Designing a minibinder for a bacterial DUF2268 domain-containing protein

Target, a DUF2268 domain-containing protein: MEYAYSIRSIDKFKEYNLFLETHKSKIAAYIDFIQNSYSVKDLPEYIVFADFDMATRVHSSISIPAYTNEIRMVIAPELNIWKSIYLKQLEVYELKAVENIQSYYSNDINENSILQIIGHELMHQSELFLDDFEDEKKLTEGIWFEEGMVEYISKKFFLTTEEFEKEKQINTSLVKLFEEKYGISSIESFGQETYDENYTSIFYNYWRSFLAIDILVQKFHIVSKVFEHYHNWNKAGRTMPLSKWFQIE

Starting binder: GKYGILVAFFKPTKDELILAFEIDDDEEEVDELKEFVKEKDPDASYKYLDDDDIIDLLGLEDEDDVEKLFGSGEKKLSDENFLKLLKKAKS

A model of the two together, with the target as the first chain:
């Protein structure tokens, strides 16, 4: 795996080069961790640090500046970009209802949140996940489980204990706000078609998936036991939805 | 707006690659980038690809395709074409 810069100005190159120099050893430590603990054997050939336009228009047509396949992971390593993305999700709510969340995203997140996104994308390469959501020949189940597990594992690694607990509190509040405004749906409704919806709906599914895994890790005490129970669901013939198997719905 | 697209490839000895795109053909910015890379790695290699080089390398029809790919986003940079650009940087 190699690093690349996809940039349009020297100021962006200098910024992204500093980001890599600052965090390269943490990224390497995370890679070693997921390879040894979670059966991650294949990595993307490149991690590409790209500006917003390059990430969302040139490398991909996805409006979020993070993208991964077997060849490249593309990410915009700019904290202000991510702050703006998170703050935009709050525009549907009354200001008084989201004041503390706005303050959190504006003032309290740091570059650990970007490292966590990198870790999220790399963790998808785990052979412990049984479904390929791009394979239309297979009925895929439990997108929420994979997205929640990669979010949990990467947050647990890159965030401090205090930062992790704050993310749980903030995501809990965001799930409640969304459900009050738009209604409650099964976590099993998280599917490939969710990615064609607005960003608020996409983020809602990420928040609730992460929180569901946090409940499961508390119940089973360690992440490896959560994976073991998931594999038992598959070995038993998937006789019920994964969420019912875990007794979270 | 209109784009002048300049693709520059740098191969730092530390397993780092650069895909630098110049809008408006600003040679001063390209020279500054080269100087910054040389300060970090005096042995870094550099290849400059103009629009014609990109057209030939990626099998595009003309400059409108370069614009669609790197400007408007009407076409996205495929895995195959991404790898061609990086392989050219390493050659």
């Amino acid at each position: 795996m190699e690093y690349a810069y996809s940039i349009r100005s020297i100021d962006k190159f200098k910024e992204y080069n500093l980001f890599l120099e600052t965090h390269k050893s943490k990224i390497a430590a995370y890679i070693d961790f997921i390879q040894n603990s979670y059966s991650v054997k294949d990595l993307p050939e490149y991690i590409v640090f790209a500006d917003f336009d390059m990430a969302t228009r040139v490398h991909s047509s996805i409006s979020i500046p993070a993208y991964t396949n077997e060849i490249r992971m593309v990410i915009a390593p700019e904290l202000n970009i991510w702050k703006s993305i998170y703050l935009k999700q709050l525009e549907v709510y009354e200001l008084k209802a989201v004041e503390n969340i706005q303050s959190y995203y504006s003032n309290d997140i740091n570059e650990n949140s970007i490292l966590q996104i990198i870790g999220h994308e790399l963790m998808h390469q785990s052979e412990l996940f049984l479904d390929d959501f791009e394979d239309e020949k297979k009925l895929t189940e439990g997108i929420w489980f994979e997205e929640g597990m990669v979010e949990y594992i990467s947050k647990k690694f890159f965030l401090t204990t205090e930062e992790f607990e704050k993310e749980k509190q903030i995501n809990t509040s965001l799930v409640k706000l969304f459900e009050e405004k738009y209604g409650i749906s099964s976590i099993e409704s998280f599917g490939q078609e969710t990615y064609d919806e607005n960003y608020t709906s996409i983020f809602y599914n990420y928040w609730r998936s992460f929180l569901a895994i946090d409940i499961l890790v508390q119940k089973f005490h360690i992440v490896s036991k959560v994976f073991e129970h998931y594999h038992n669901w598959n070995k038993a013939g998937r006789t019920m939805p994964l969420s019912k198997w875990f007794q979270i719905e | 707006g209109k784009y002048g697209i300049l693709v520059a490839f740098f191969k730092p000895t530390k397993d780092e690659l650069i895909l630098a795109f110049e809008i408006d053909d600003d040679e001063e910015e390209v020279d500054e980038l080269k100087e910054f890379v040389k300060e970090k790695d005096p042995d870094a290699s550099y290849k400059y690809l103009d629009d014609d080089d990109i057209i030939d390398l990626l099998g595009l029809e003309d400059e409108d395709d370069v614009e669609k790919l790197f400007g408007s986003g009407e076409k996205k940079l495929s895995d195959e074409n991404f790898l061609k650009l990086l392989k050219k940087a390493k050659s």

All structures and binding outcomes here are computational predictions, and none has been measured.

1. What does I18Y do in the binder's second strand? The variant is predicted to bind about as well as the starting design, which remains the incumbent, or best so far. Ile18 rests against target Phe13, and Tyr18 keeps that contact while reaching target Tyr5. Binder Leu19 also gains a backbone hydrogen bond to target Ser6, but these additions bring no clear benefit.

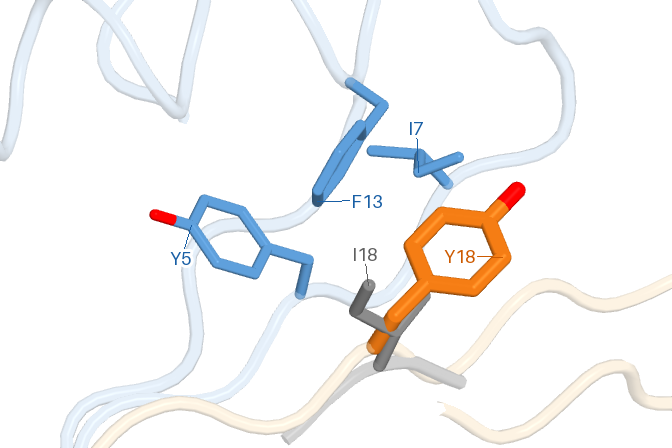
I18Y with the old side chain in gray, the new one in orange, and target Tyr5, Ile7 and Phe13 in blue. Throughout, dashed lines are the polar contacts of just the one model drawn; the text follows the consensus of the predictions, so the two can differ.

2. How does the loop swap L77Q fare? It is predicted to bind far worse. Binder Leu77 lies against target Val58, and its backbone hydrogen-bonds to target Val58 and Arg72. The variant cannot be placed reliably, so its contacts are unknown. Glutamine could make the same backbone bonds, which suggests that the nonpolar side chain helps seat this loop.

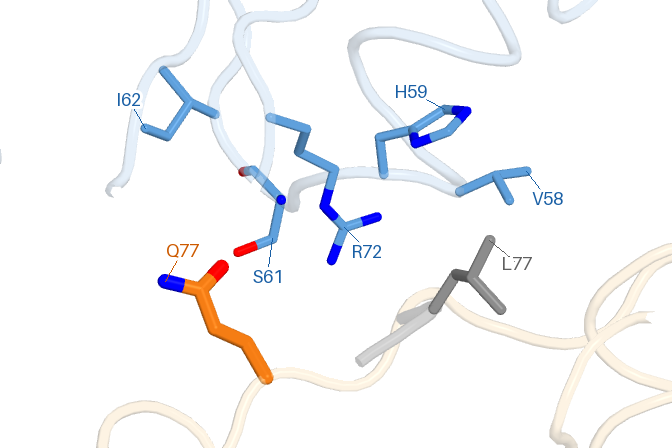
L77Q overlaid on the incumbent's pose, near target Val58, His59 and Arg72.

3. What follows from D79T in the binder's fourth helix? This design is predicted to bind far worse, and its position on the target is uncertain. Asp79 forms a salt bridge with target Arg72, hydrogen-bonds to target Asn69 and touches target Ile71. Neutral threonine cannot supply the salt bridge, a likely reason for the drop.

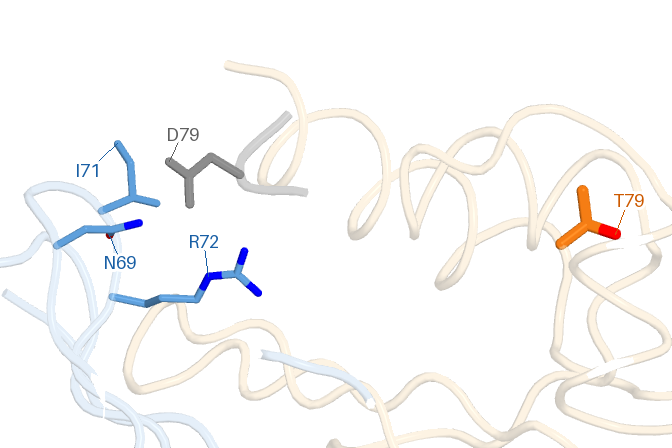
D79T overlaid on the incumbent's pose, with target Asn69, Ile71 and Arg72.

4. And F82D, a turn further along that helix? Predicted binding is far worse, with no dependable model of the complex. Binder Phe82 nestles among target Tyr46, Val48, His59, Ile71 and Arg72. A small, charged aspartate would probably leave much of that pocket empty and be costly to remove from water.

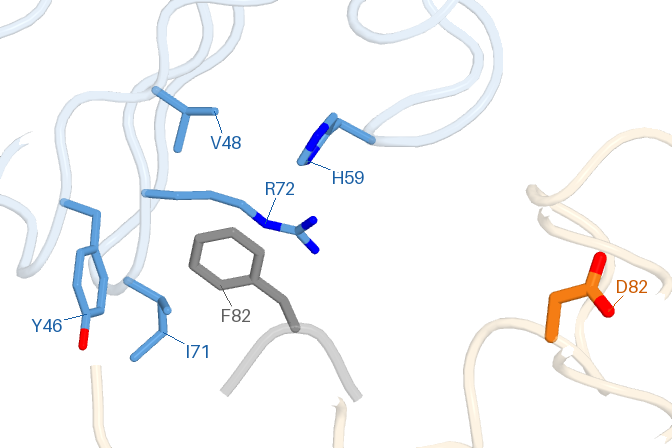
F82D overlaid on the incumbent's pose, among target Tyr46, Val48, His59, Ile71 and Arg72.

5. What happens with L33Y in the binder's first helix? The variant is predicted to bind better and becomes the incumbent. Leu33 touches target Ile10 and Phe13. Tyr33 keeps both, reaches target Ile7 and Ser9, and hydrogen-bonds to the backbone of target Ser9 and Ile10. A ring tipped with a hydroxyl seems to suit this mix of nonpolar side chains and available backbone, enough to outweigh a lost salt bridge between binder Glu32 and target Lys14.

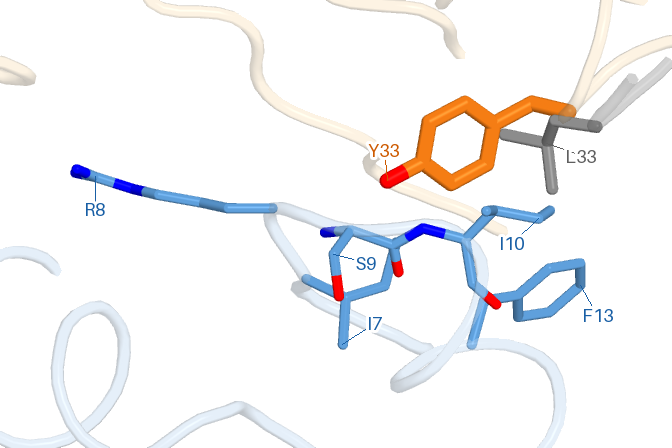
L33Y beside target Ile7, Ser9, Ile10 and Phe13.

6. With Tyr33 in place, what does L77S/L83I do? The pair is predicted to bind far worse and yields no trustworthy pose. In the incumbent, Leu77 covers target Val58, while Leu83 in the fourth helix meets target Tyr46 and Ile71. Putting polar serine at 77 echoes round 2, although the differently branched isoleucine may also contribute.

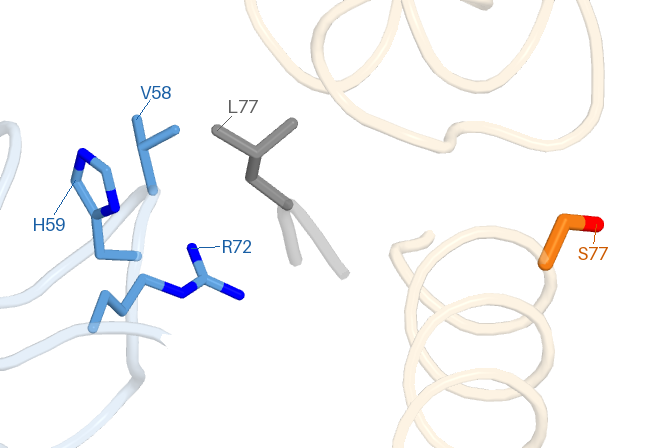
L77S overlaid on the incumbent's pose, near target Val58, His59 and Arg72.

7. How does F82Y compare with the incumbent? It is predicted to bind far worse. Binder Tyr82 retains phenylalanine's contacts with target Val48, His59 and Arg72 but loses those with Tyr46 and Ile71. The backbone of binder Ser78 also loses its hydrogen bond to target Arg72. The pocket apparently has little room or tolerance for an added hydroxyl.

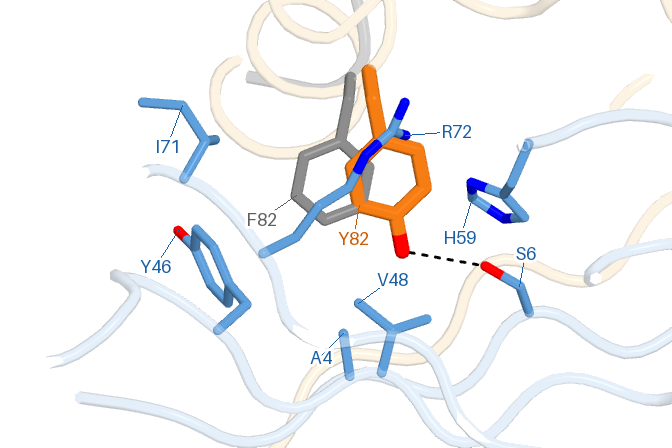
F82Y among target Tyr46, Val48, His59, Ile71 and Arg72.

8. What comes of L17V/L86I, in the binder's second strand and fourth helix? Together the swaps are predicted to bind better, and both join Tyr33 in the incumbent. Val17 keeps the backbone hydrogen bonds to target Tyr3 and Tyr5 but gives up leucine's contact with target Ala4. Ile86 meets target Tyr46 as leucine does, and binder Glu22 now touches target Arg8. These contacts do not readily explain the gain. Valine's preference for strands may help, but neither swap is tested alone.

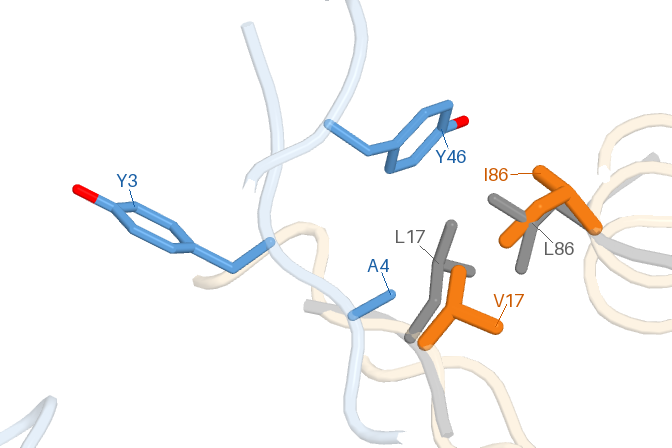
L17V/L86I with target Tyr3, Ala4 and Tyr46.

9. What is the effect of L19F/K76D? This variant is predicted to bind worse. Binder Phe19 preserves leucine's backbone pairing with target Tyr5 and Ile7. In the binder's loop, Lys76 leans on target Ser60 and Ser61, whereas Asp76 touches Ser60 and hydrogen-bonds to Ser61. The drop comes despite added hydrogen bonds, and the contacts leave its cause unclear.

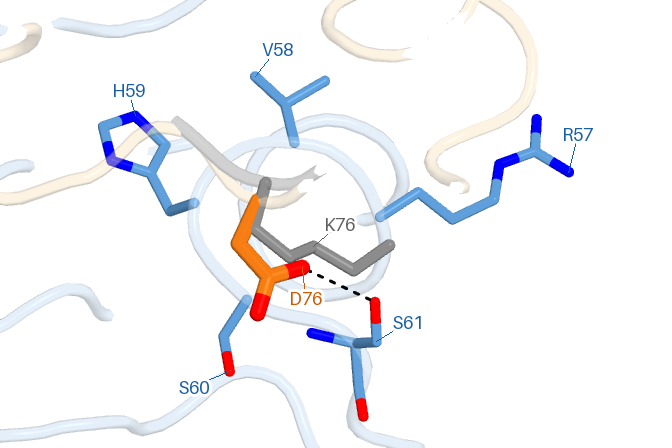
K76D near target Val58, His59, Ser60 and Ser61.

10. Where does E16F/F21I, both in the binder's second strand, lead? The design is predicted to bind worse. Glu16 contacts target Tyr5 and Leu20 and forms a salt bridge with target Lys24. Phe16 instead meets target Ala4 and Tyr46. Phe21 touches target Ser6 and Met54 and pairs with the backbone of target Ile7, while Ile21 holds no lasting contact. Binder residues 16 and 18 now pair with the target's backbone, suggesting that the strand slips by one residue, an effect either swap could cause.

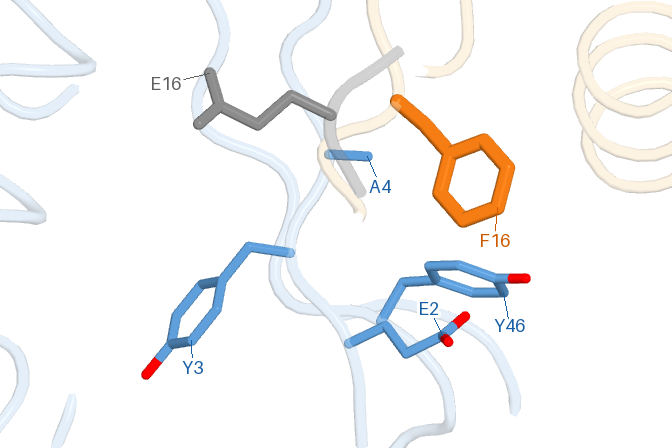
E16F with the old binder overlaid on the new pose, near target Tyr3, Ala4 and Tyr46.

11. What about L77Q/L83D? Binding is predicted to be far worse, and no reliable pose emerges. The swaps replace the binder leucines that face target Val58 and Ile71 with polar or charged groups. L77Q alone causes a large drop in round 2, so this round says little about Asp83 itself.

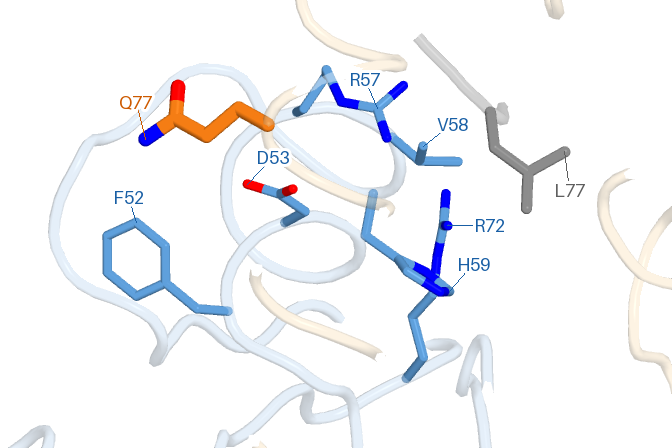
L77Q overlaid on the incumbent's pose, near target Arg57, Val58, His59 and Arg72.

12. How does the binder respond to V17A/F21K? It is predicted to bind far worse. Val17 and Phe21 pair with the target's backbone at Tyr3, Tyr5 and Ile7, but neither replacement keeps a stable contact. Binder Tyr33 also loses touch with target Ile7. Alanine favors strands less than valine does, and lysine is a poor substitute for a ring beside target Met54, so both may loosen the pairing.

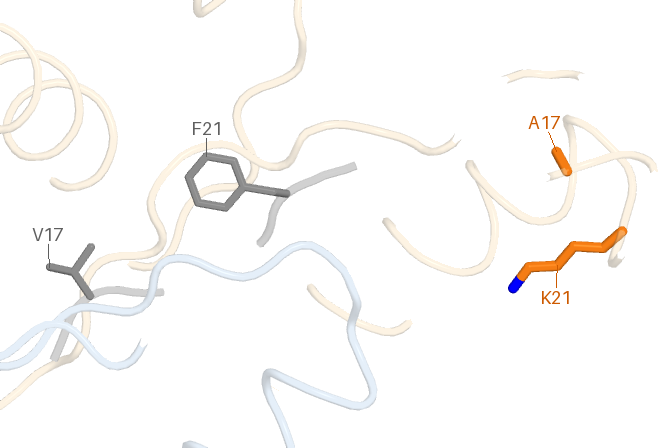
V17A/F21K with the old binder overlaid on the new pose and no target residue near enough to draw.

13. What do the loop swaps K14V/S78E bring? The result is predicted to bind far worse. Binder Lys14 forms a salt bridge with target Glu21, whereas Val14 finds no steady partner. Binder Ser78 hydrogen-bonds through its backbone to target Arg72, which Glu78 only grazes despite its opposite charge. Binder Lys40 also loses its hydrogen bond to target Asn17. Either swap could account for the decline.

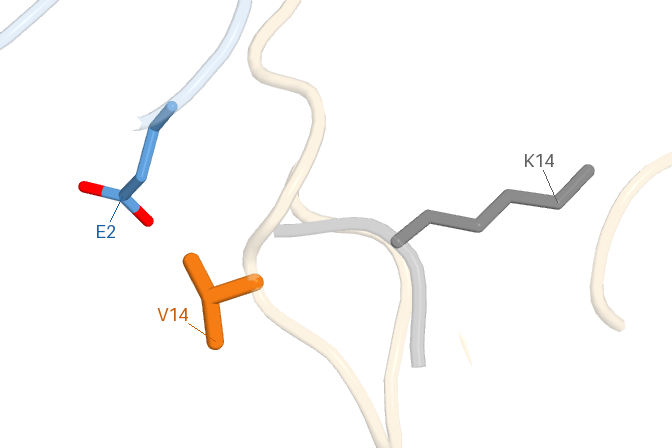
K14V with the old binder overlaid on the new pose, near target Glu2.

14. What does E16A change? Predicted binding stays about the same, and the incumbent stands. Binder Glu16's side-chain contacts with target Tyr5, Leu20 and Lys24 disappear, and Ala16 takes over from binder Val17 in pairing with target Tyr3 and Tyr5. The salt bridge thus seems dispensable, and a shifted strand alone may not explain round 10.

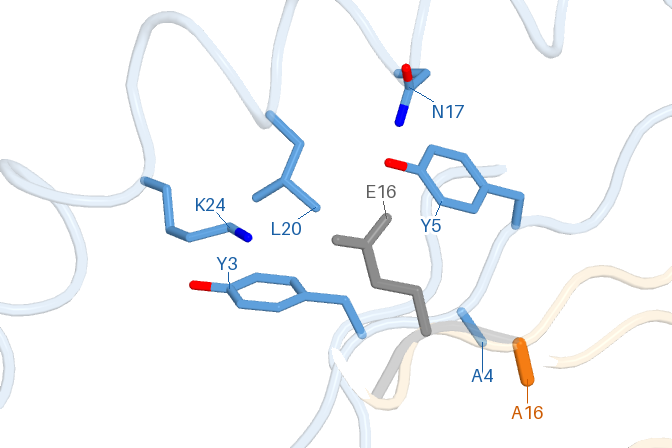
E16A with target Tyr3, Tyr5, Leu20 and Lys24.

15. How does E22L fare, in the loop after that strand? It is predicted to bind about equally well and is not carried forward. Binder Glu22 rests against target Arg8, while Leu22 makes no persistent contact, so this interaction appears to matter little. A new hydrogen bond from binder Glu29 to the backbone of target Ile10 may also offset the loss.

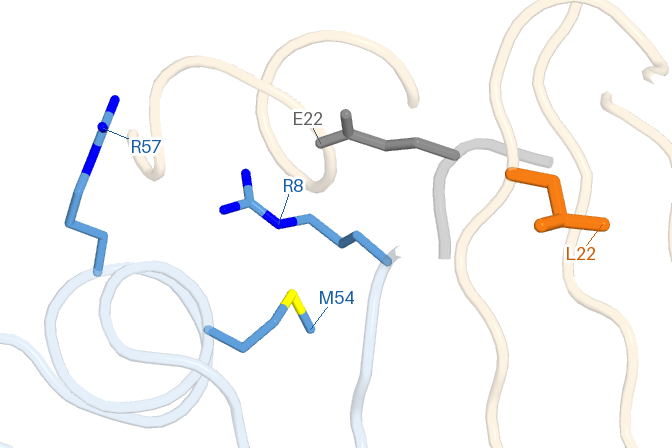
E22L near target Arg8, Met54 and Arg57.

16. And L69I, in the binder's third helix? The prediction is essentially unchanged, so the incumbent keeps Leu69. Both side chains only brush target Val58, which probably explains why exchanging these similar residues has so little effect.

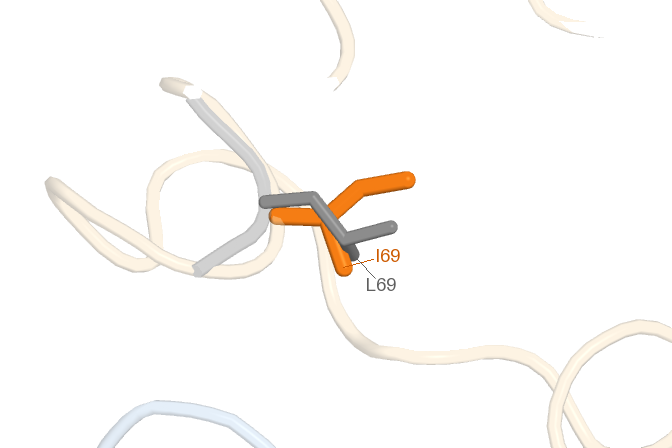
L69I, with no target residue near enough to draw.

17. What results from F21M/Y33V? The variant is predicted to bind worse. Binder Met21 touches target Arg8 in place of Ser6 and Met54 and lacks the backbone bond to target Ile7. Binder Val33 reaches only target Ile10, giving up tyrosine's wider packing and hydrogen bonds. Both rings plausibly matter, though this round cannot separate their contributions.

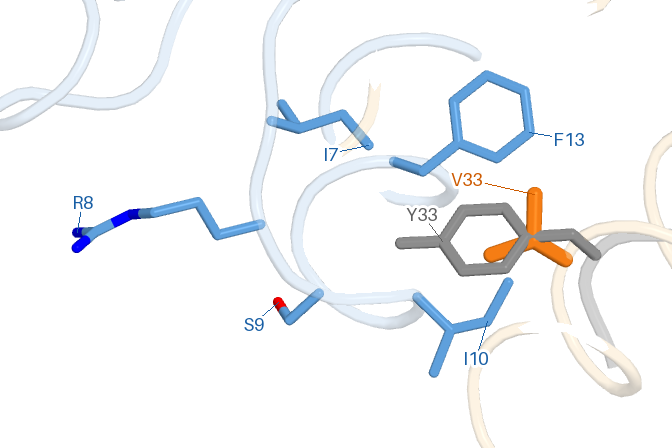
Y33V beside target Ile7, Ser9, Ile10 and Phe13.

18. What does D15N/I18K do to the binder's second strand? The pair is predicted to bind far worse. Asp15 lies against target Glu2, which Asn15 scarcely reaches. Lys18 keeps isoleucine's contact with target Phe13 and adds a hydrogen bond to target Tyr5. However, binder Phe10 loses target Phe13, and binder Leu19 loses its backbone bond to target Ile7. A charge in this nonpolar cluster may disturb the strand, but Asn15 could share the responsibility.

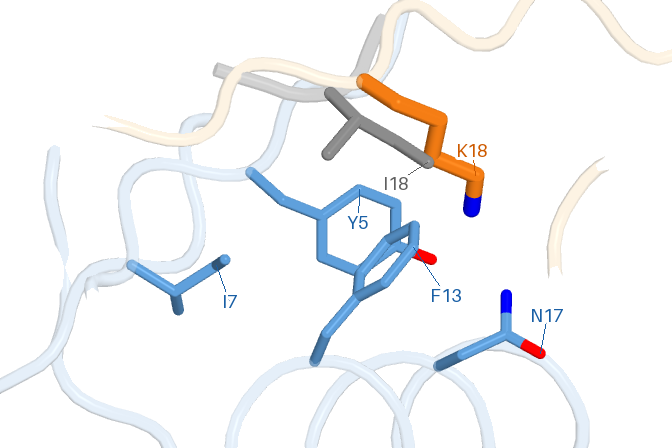
I18K near target Tyr5, Ile7, Phe13 and Asn17.

The best design overall is the incumbent from round 8. It carries L17V/L33Y/L86I and is predicted to bind far better than the start, with a confidently modelled interface.

Final binder: GKYGILVAFFKPTKDEVILAFEIDDDEEEVDEYKEFVKEKDPDASYKYLDDDDIIDLLGLEDEDDVEKLFGSGEKKLSDENFLKLIKKAKS

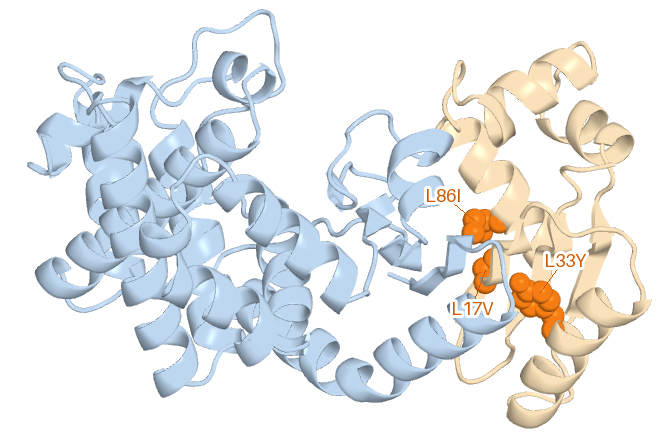
The final complex, with the target in pale blue, the binder in pale orange and the L17V/L33Y/L86I side chains as orange spheres.

The predictions favor a binder strand whose residues 17, 19 and 21 pair with the backbone of target Tyr3, Tyr5 and Ile7. Valine, leucine and phenylalanine are the best combination tried there, with the ring against target Met54. Alongside, binder Tyr33 supplies both packing and hydrogen bonds around target Ser9 and Ile10, and target Phe13 accepts isoleucine or tyrosine at binder position 18.

At a second patch, the predictions favor nonpolar binder Leu77 against target Val58, acidic binder Asp79 opposite target Arg72, and the plain ring of binder Phe82 in the neighboring pocket. They argue most clearly against polar side chains at 77 or 82, even tyrosine at 82, and against losing the carboxylate at 79. Paired swaps suggest, less firmly, keeping binder Lys14 and Ser78 and avoiding lysine at 18 or 21. Binder positions 16, 22 and 69 tolerate the single swaps tried, with no predicted gain.